The target is a DUF4440 domain-containing protein from Sphingomonadales.

Target sequence: MKNFRFLGACSAAALLMAATPGDSIAQPADSKAEHTHEMHSPGAVLTAYRDALIALDLEAAGVNFAEDSSIFENGKPEGNWDNYAAQHLGPELGHFHSFTFPAYDVDLRQDGHYAFGEERYTYRIELHDGRIVEREGVATSVLRHGDDGWKIIVYHSSGRPPKRS

Starting binder sequence: SEEEEKYFEETFQKFAEYLSAFLFIEYNLTLEEIEDLLQEIYNAVEKEISGLSDEEIIELQVKKAAKIAAERGIEVDEEELRKALRQ

Computed backbone of the complex, before any changes:
């Protein structure tokens, strides 16, 4: 019996190798290479996550999440960011030719070092094979302001077919 | 035999590409769950490809996929699967 090897557009293994924690990073002291995502406000963190998804940039997406984050999608627990990226979002994004949010709205409420986000949006995915997926989605989130700025610690998103016409 | 296996391997890659995107998006499966499902379908088809024509190999893949996916509560569109395999 042969082991089937899945070789499609899934890029999770490549992303994991690029993000392996043991690698020595020989960064030239070029401070302009530092990531420009904004941790100054909880709203900026949520929109940076959306922008990273639009860019299909898993690394940029991940910097918005705390190490101990708890992620849920459509009622399914996804674990922390590392697990979600490796087991779901990363391989999933590998199938995407484009990912856009034609409509997007976010509301935030802050209480001390915590913020609570509500996002409402539509999104459109074009797959490499030409299939189109359009959904209406919502997300709720908890963000925490710590030493590294604002980070998402809980994120739950869901999507459903658009109401149409 | 060798030609049948090669045709199956090539068409199954197209099938896996189609089905994995569907499973990530519509059923929120993890990579591990998708790989496990694809492996079970692969094994079920491989056992029965001997002597089959190209069209019979396509149909076998579609039928095994629909049956095994259904056992996991996943409904697939058999006609879309046939289209993906013939691309």
């Amino acid at each position: 019996m042969k082991n089937f090897r899945f070789l499609g557009a899934c890029s999770a293994a490549a992303l994991l190798m690029a993000a392996t924690p043991g690698d020595s990073i020989a960064q030239p002291a070029d401070s302009k290479a530092e990531h420009t995502h904004e941790m100054h406000s909880p709203g900026a963190v949520l929109t940076a996550y959306r922008d990273a998804l639009i860019a299909l940039d898993l690394e940029a997406a991940g910097v918005n999440f705390a190490e101990d984050s708890s992620i849920f999608e459509n009622g399914k627990p996804e674990g922390n960011w590392d697990n979600y990226a490796a087991q779901h979002l990363g391989p999933e994004l590998g199938h995407f030719h484009s990912f856009t949010f034609p409509a997007y709205d976010v509301d935030l409420r802050q209480d001390g070092h915590y913020a609570f986000g509500e996002e409402r949006y539509t999104y459109r995915i074009e797959l490499h094979d030409g299939r189109i997926v359009e959904r209406e989605g919502v997300a709720t989130s908890v963000l925490r302001h710590g030493d590294d700025g604002w980070k998402i610690i809980v994120y739950h998103s869901s999507g459903r077919p658009p109401k149409r016409s | 035999s060798e030609e049948e296996e090669k045709y199956f391997e090539e068409t199954f890659q197209k099938f896996a590409e189609y089905l994995s995107a569907f499973l990530f998006i519509e059923y929120n499966l993890t990579l591990e769950e998708i790989e496990d499902l694809l492996q079970e379908i692969y094994n079920a088809v491989e056992k029965e490809i001997s002597g089959l024509s190209d069209e019979e190999i396509i149909e076998l893949q579609v039928k095994k996929a629909a049956k095994i996916a259904a056992e996991r509560g996943i409904e697939v569109d058999e006609e879309e699967l046939r289209k993906a395999l013939r691309q």

All structures here were computed rather than measured, and every statement about binding is a prediction drawn from the score of a modelled interface.

The first step changed the binder by Y18W and E26Q, and predicted affinity fell sharply. Both positions lay in the first helix, where Y18 had rested against target R131 with a backbone hydrogen bond, and E26 had formed a salt bridge with target R135. The variant could not be placed reliably on the target, so the effects of the larger ring and the lost charge could not be separated. The starting sequence remained the working design.

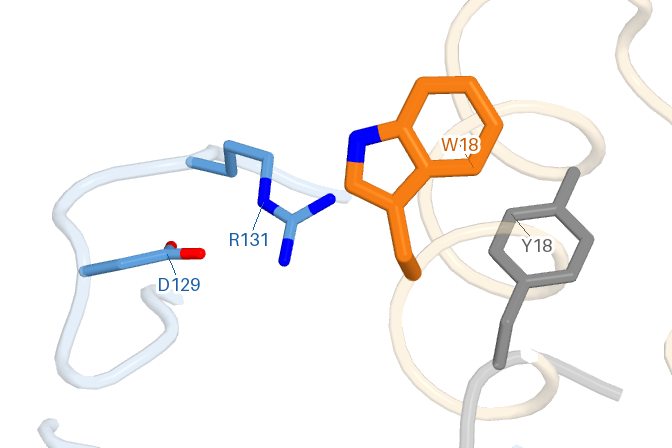
Y18W beside target D129 and R131, with the old side chain in gray, the new one in orange and target residues in blue. In every panel, a dashed line is a polar contact in that particular model; the discussion ignores those that don't recur across predictions.

Next came L38F and E46D in the second helix, a pair that was superior by the score. F38 lay against target F4 and F6 as leucine had, now offering an aromatic face to the two rings. E46 had only grazed target M1 and K2, whereas the shorter D46 formed a salt bridge with K2. Either change could have helped, and binder I25 lost its contact with target L127 along the way. Both were carried forward.

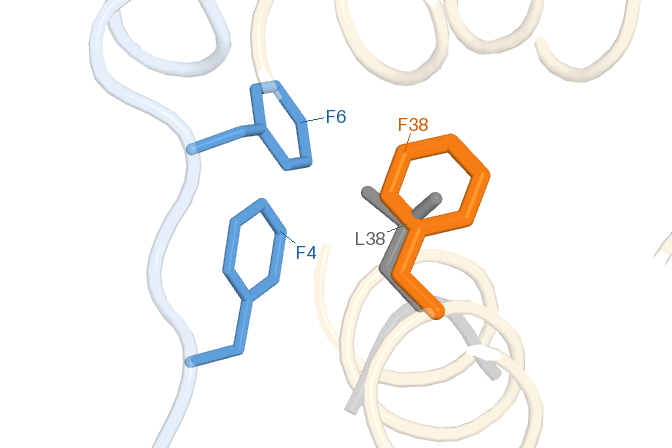
L38F with target F4 and F6.

With A21P and K67E, predicted affinity rose. In the first helix, A21 had touched target H95; proline kept that contact and also reached target L127, its compact ring plausibly adding nonpolar surface. Position 67, in the third helix, had no lasting contact with either side chain. Binder N28 also came to rest against target E73. Both changes entered the working design.

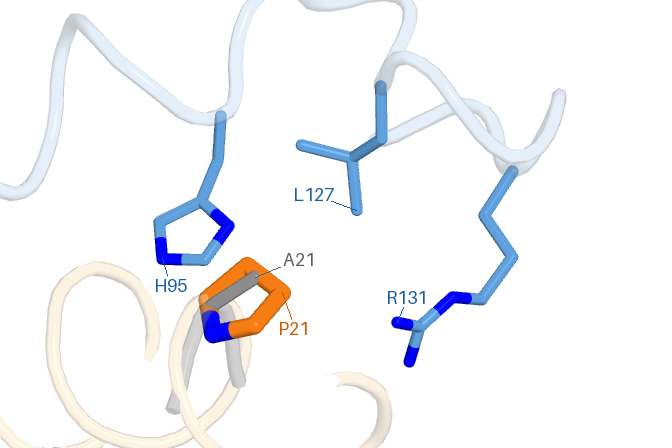
A21P among target H95, L127 and R131.

P21V together with F38L was far inferior by the score. Valine still met target H95 and L127, and leucine still met target F4 and F6. The losses lay elsewhere: binder Y18 gave up its hydrogen bond to target R131, and binder I25 left target E92 and F96. Branched valine may have seated the first helix differently, although the pairing left the cause open. Neither change was kept.

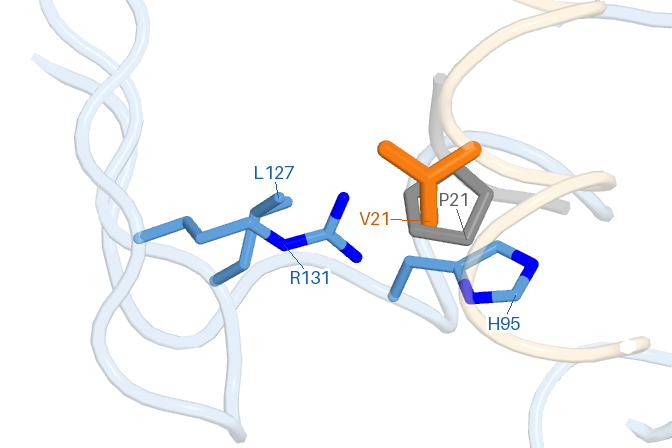
P21V with target H95, L127 and R131.

The step combining F22E and D36A raised predicted affinity. Neither position, in the first and second helices respectively, held a consistent target contact before or after. Elsewhere, binder I25 gained target I125, while binder E26 lost its salt bridge to target R135. The contacts offered no clear explanation, but this variant became the working design.

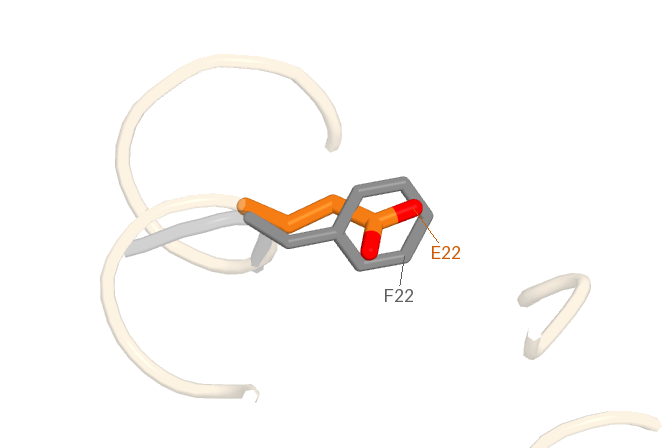
F22E, with no target residue near enough to be drawn.

F12E and F24H, both in the first helix, made the design inferior by the score. F12 had leaned on target F4, while glutamate merely brushed target F6 and L7. F24 had nestled among target H88, P91, E92 and H95; histidine retained the backbone hydrogen bond to H88 but packed against only P91 and E92. The binder shifted, and its Q13 lost its hold on target F4, R5 and L7. Replacing two nonpolar rings with polar groups probably cost buried surface, and the pair was dropped.

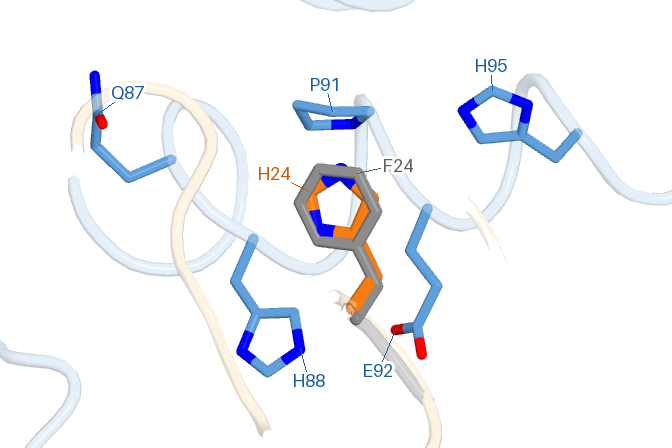
F24H amid target Q87, H88, P91, E92 and H95.

After Q13R and L31R, predicted affinity was essentially unchanged. In the first helix, arginine kept Q13's contact with target F4 but lost its hydrogen bonds to the backbone of target R5 and L7. In the second, R31 exchanged target F6 for L7 while preserving the packing on target Q87 and P91 and the backbone bond to Q87. Arginine's long aliphatic stem may have stood in for leucine. The working design stayed as it was.

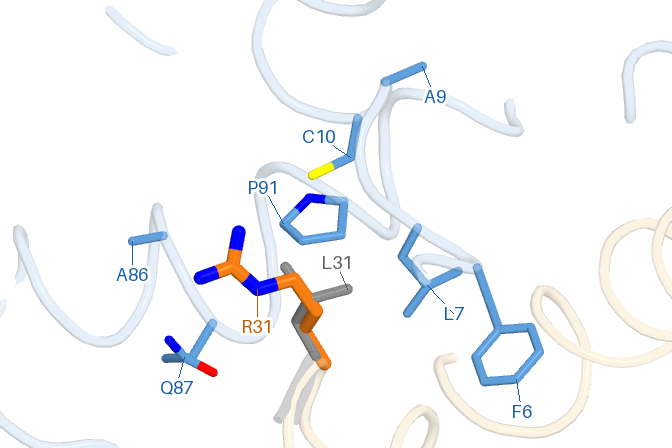
L31R near target F6, L7, A86, Q87 and P91.

E26L with D46N also scored about level. Leucine lay against target R135, which E26 had by then only skimmed. N46, lacking a charge, lost the salt bridge to target K2. One effect may have offset the other, or both may have been small. Neither change was adopted.

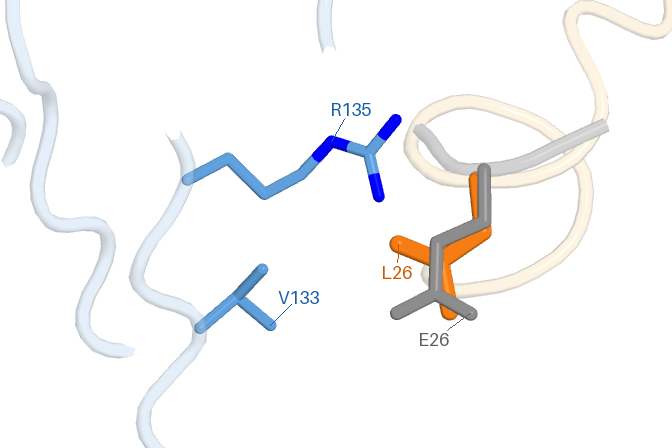
E26L beside target V133 and R135.

Q13E and D46E left predicted affinity much the same and were set aside. Neither glutamate held a lasting contact, so Q13's bonds to the target backbone and D46's bridge to target K2 both disappeared. That the score tolerated this suggested that these polar contacts contributed little.

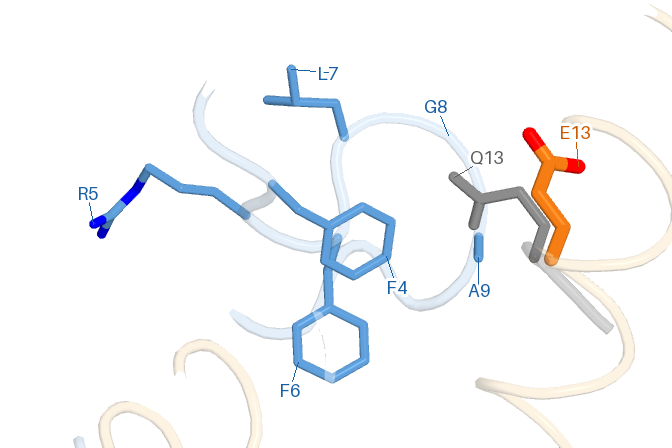
Q13E along target residues F4 to A9.

Predicted affinity fell steeply with F24L and L29V. L24 retained the backbone bond to target H88 and the packing on H88, P91 and E92, but no longer reached H95. Position 29, in the loop after the first helix, only grazed target K76 and H88 with either side chain. The missing ring was the likelier cause, though an effect of valine on the loop could not be excluded. The pair was discarded.

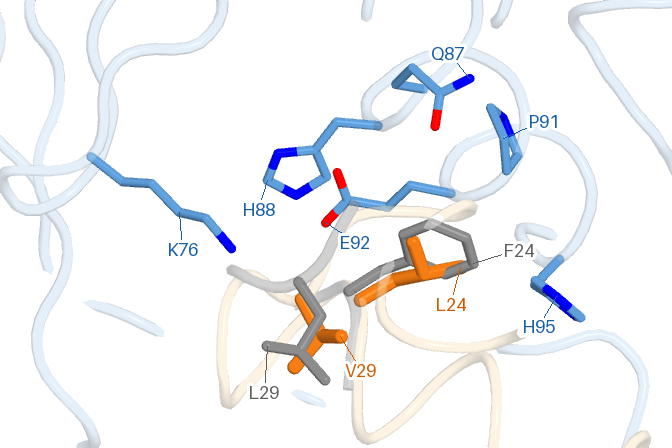
F24L and L29V with target K76, Q87, H88, P91, E92 and H95.

The variant carrying F24I and D46I was far inferior by the score and was not retained. I24 touched only target P91 and E92, losing both histidines and the backbone bond, while I46 had no stable partner. Binder I25 also slipped from target E92, and binder L31 lost its packing on target Q87. Since the bridge at position 46 had been lost before without evident cost, the poor fit of isoleucine at 24 seemed the stronger explanation.

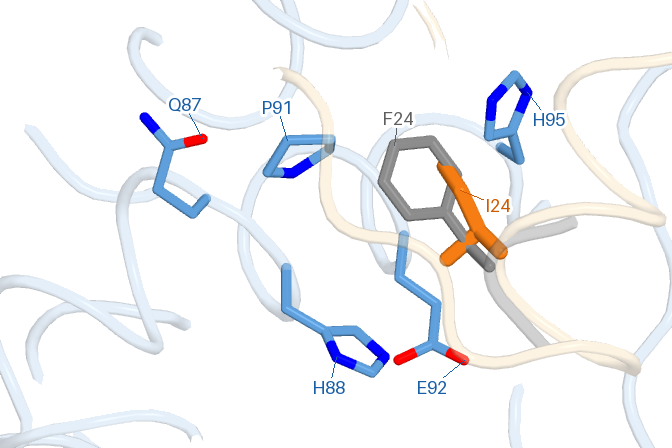
F24I with target Q87, H88, P91, E92 and H95.

F24W and F38M brought a large fall in predicted affinity. Tryptophan packed against target H88, P91 and E92, but replaced the packing on H95 with a hydrogen bond and lost the backbone bond to H88. M38 kept target F4 and lost F6. Aromatic character alone was apparently not enough at position 24, where the larger ring may have fitted poorly, though methionine could have shared the cost. Both changes were left behind.

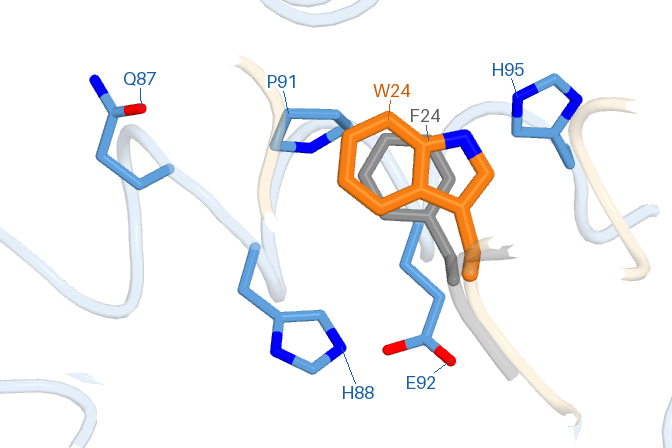
F24W among target Q87, H88, P91, E92 and H95.

E32K with F38L made no appreciable difference to the score, and the working design stood. At the start of the second helix, position 32 bonded to target Q87 through its backbone, which survived the charge reversal. L38 touched target F4 but not F6. This tolerance of leucine pointed to P21V as the likelier source of the earlier fall.

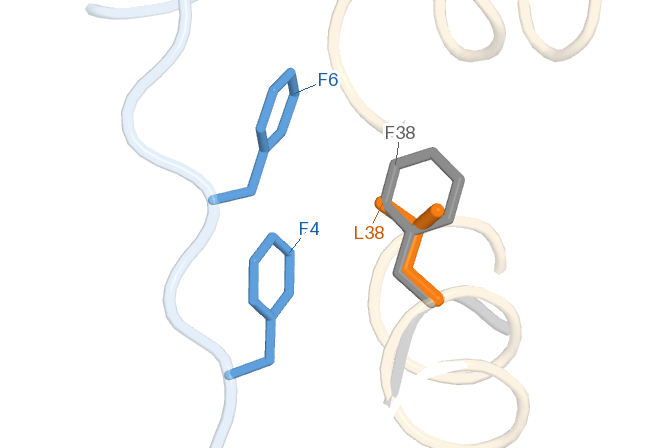
F38L against target F4 and F6.

For Q13Y and L29W, predicted affinity held roughly steady. Tyrosine traded glutamine's contacts with target F4, R5 and L7 for packing on target G8. W29, despite its size, still only skirted target K76 and H88. Both sites seemed to have room for a large ring, but neither change was taken up.

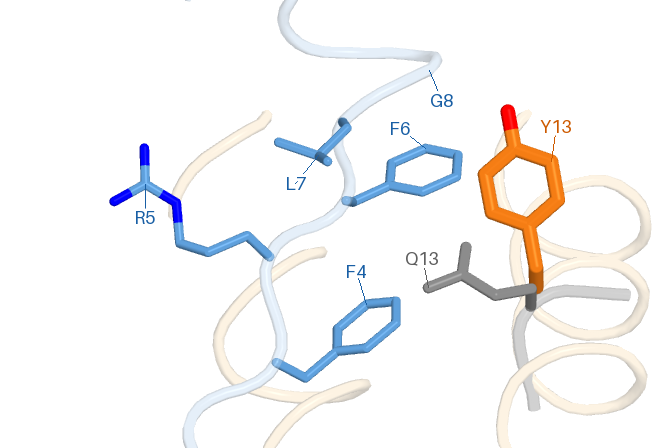
Q13Y alongside target F4, R5, F6, L7 and G8.

Y18I and L29I produced a design far inferior by the score. I18 kept the backbone bond to target R131 but lost the side-chain packing, while I29 only brushed target K76. Tyrosine's flat ring may have suited the arginine particularly well. However, both valine and isoleucine at 29 had now accompanied large falls, so branching close to the loop backbone was another possible cause. The pair was not kept.

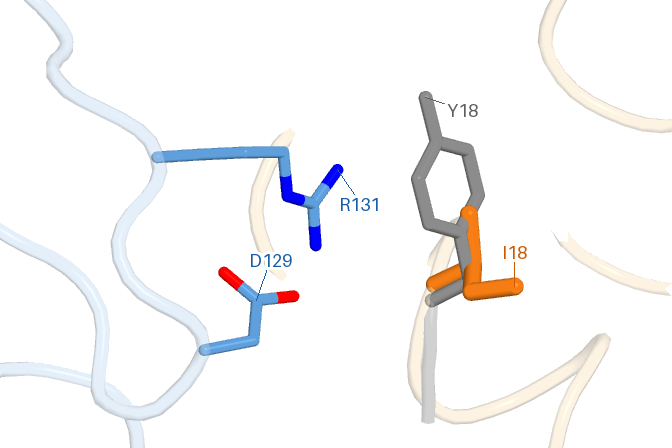
Y18I beside target D129 and R131.

The best design overall therefore carried A21P, F22E, D36A, L38F, E46D and K67E. It was far superior to the start by the score, and its interface was predicted with confidence.

Final binder sequence: SEEEEKYFEETFQKFAEYLSPELFIEYNLTLEEIEALFQEIYNAVDKEISGLSDEEIIELQVKKAAEIAAERGIEVDEEELRKALRQ

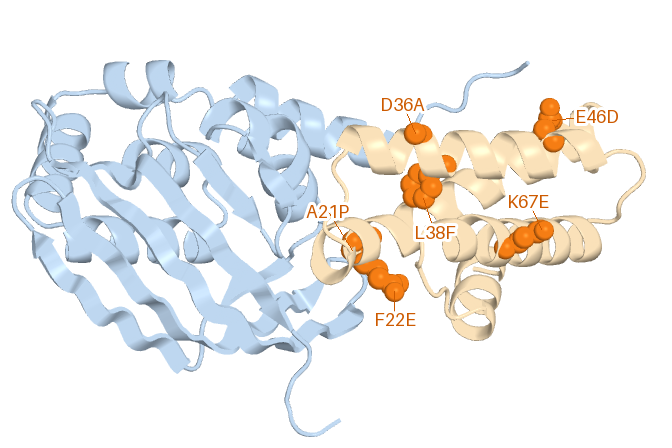
The final complex, with the target in pale blue, the binder in pale orange and side chains differing from the start as orange spheres.

For this target, the predictions favored above all a phenylalanine at binder position 24, fitted among target H88, P91, E92 and H95. Every variant with a smaller, more polar or larger residue there lost packing on H95 and scored lower, although each carried a second change. Nearby, the favored arrangement had Y18 against target R131, compact P21 against target H95 and L127, and nonpolar I25 against target F96, I125 and V133. Target F4 and F6 formed a second, greasy patch, covered by binder F12, A16, Y42 and either phenylalanine or leucine at 38, while binder positions 31 and 32 held target Q87 through their backbones.

Binder positions 13, 26, 31, 32 and 46 accepted quite different side chains with little predicted effect. The predictions argued against replacing F24 or Y18 and, less certainly, against glutamate at 12, valine at 21, and valine or isoleucine at 29. On the whole they favored well-fitted nonpolar and aromatic surfaces over any single salt bridge.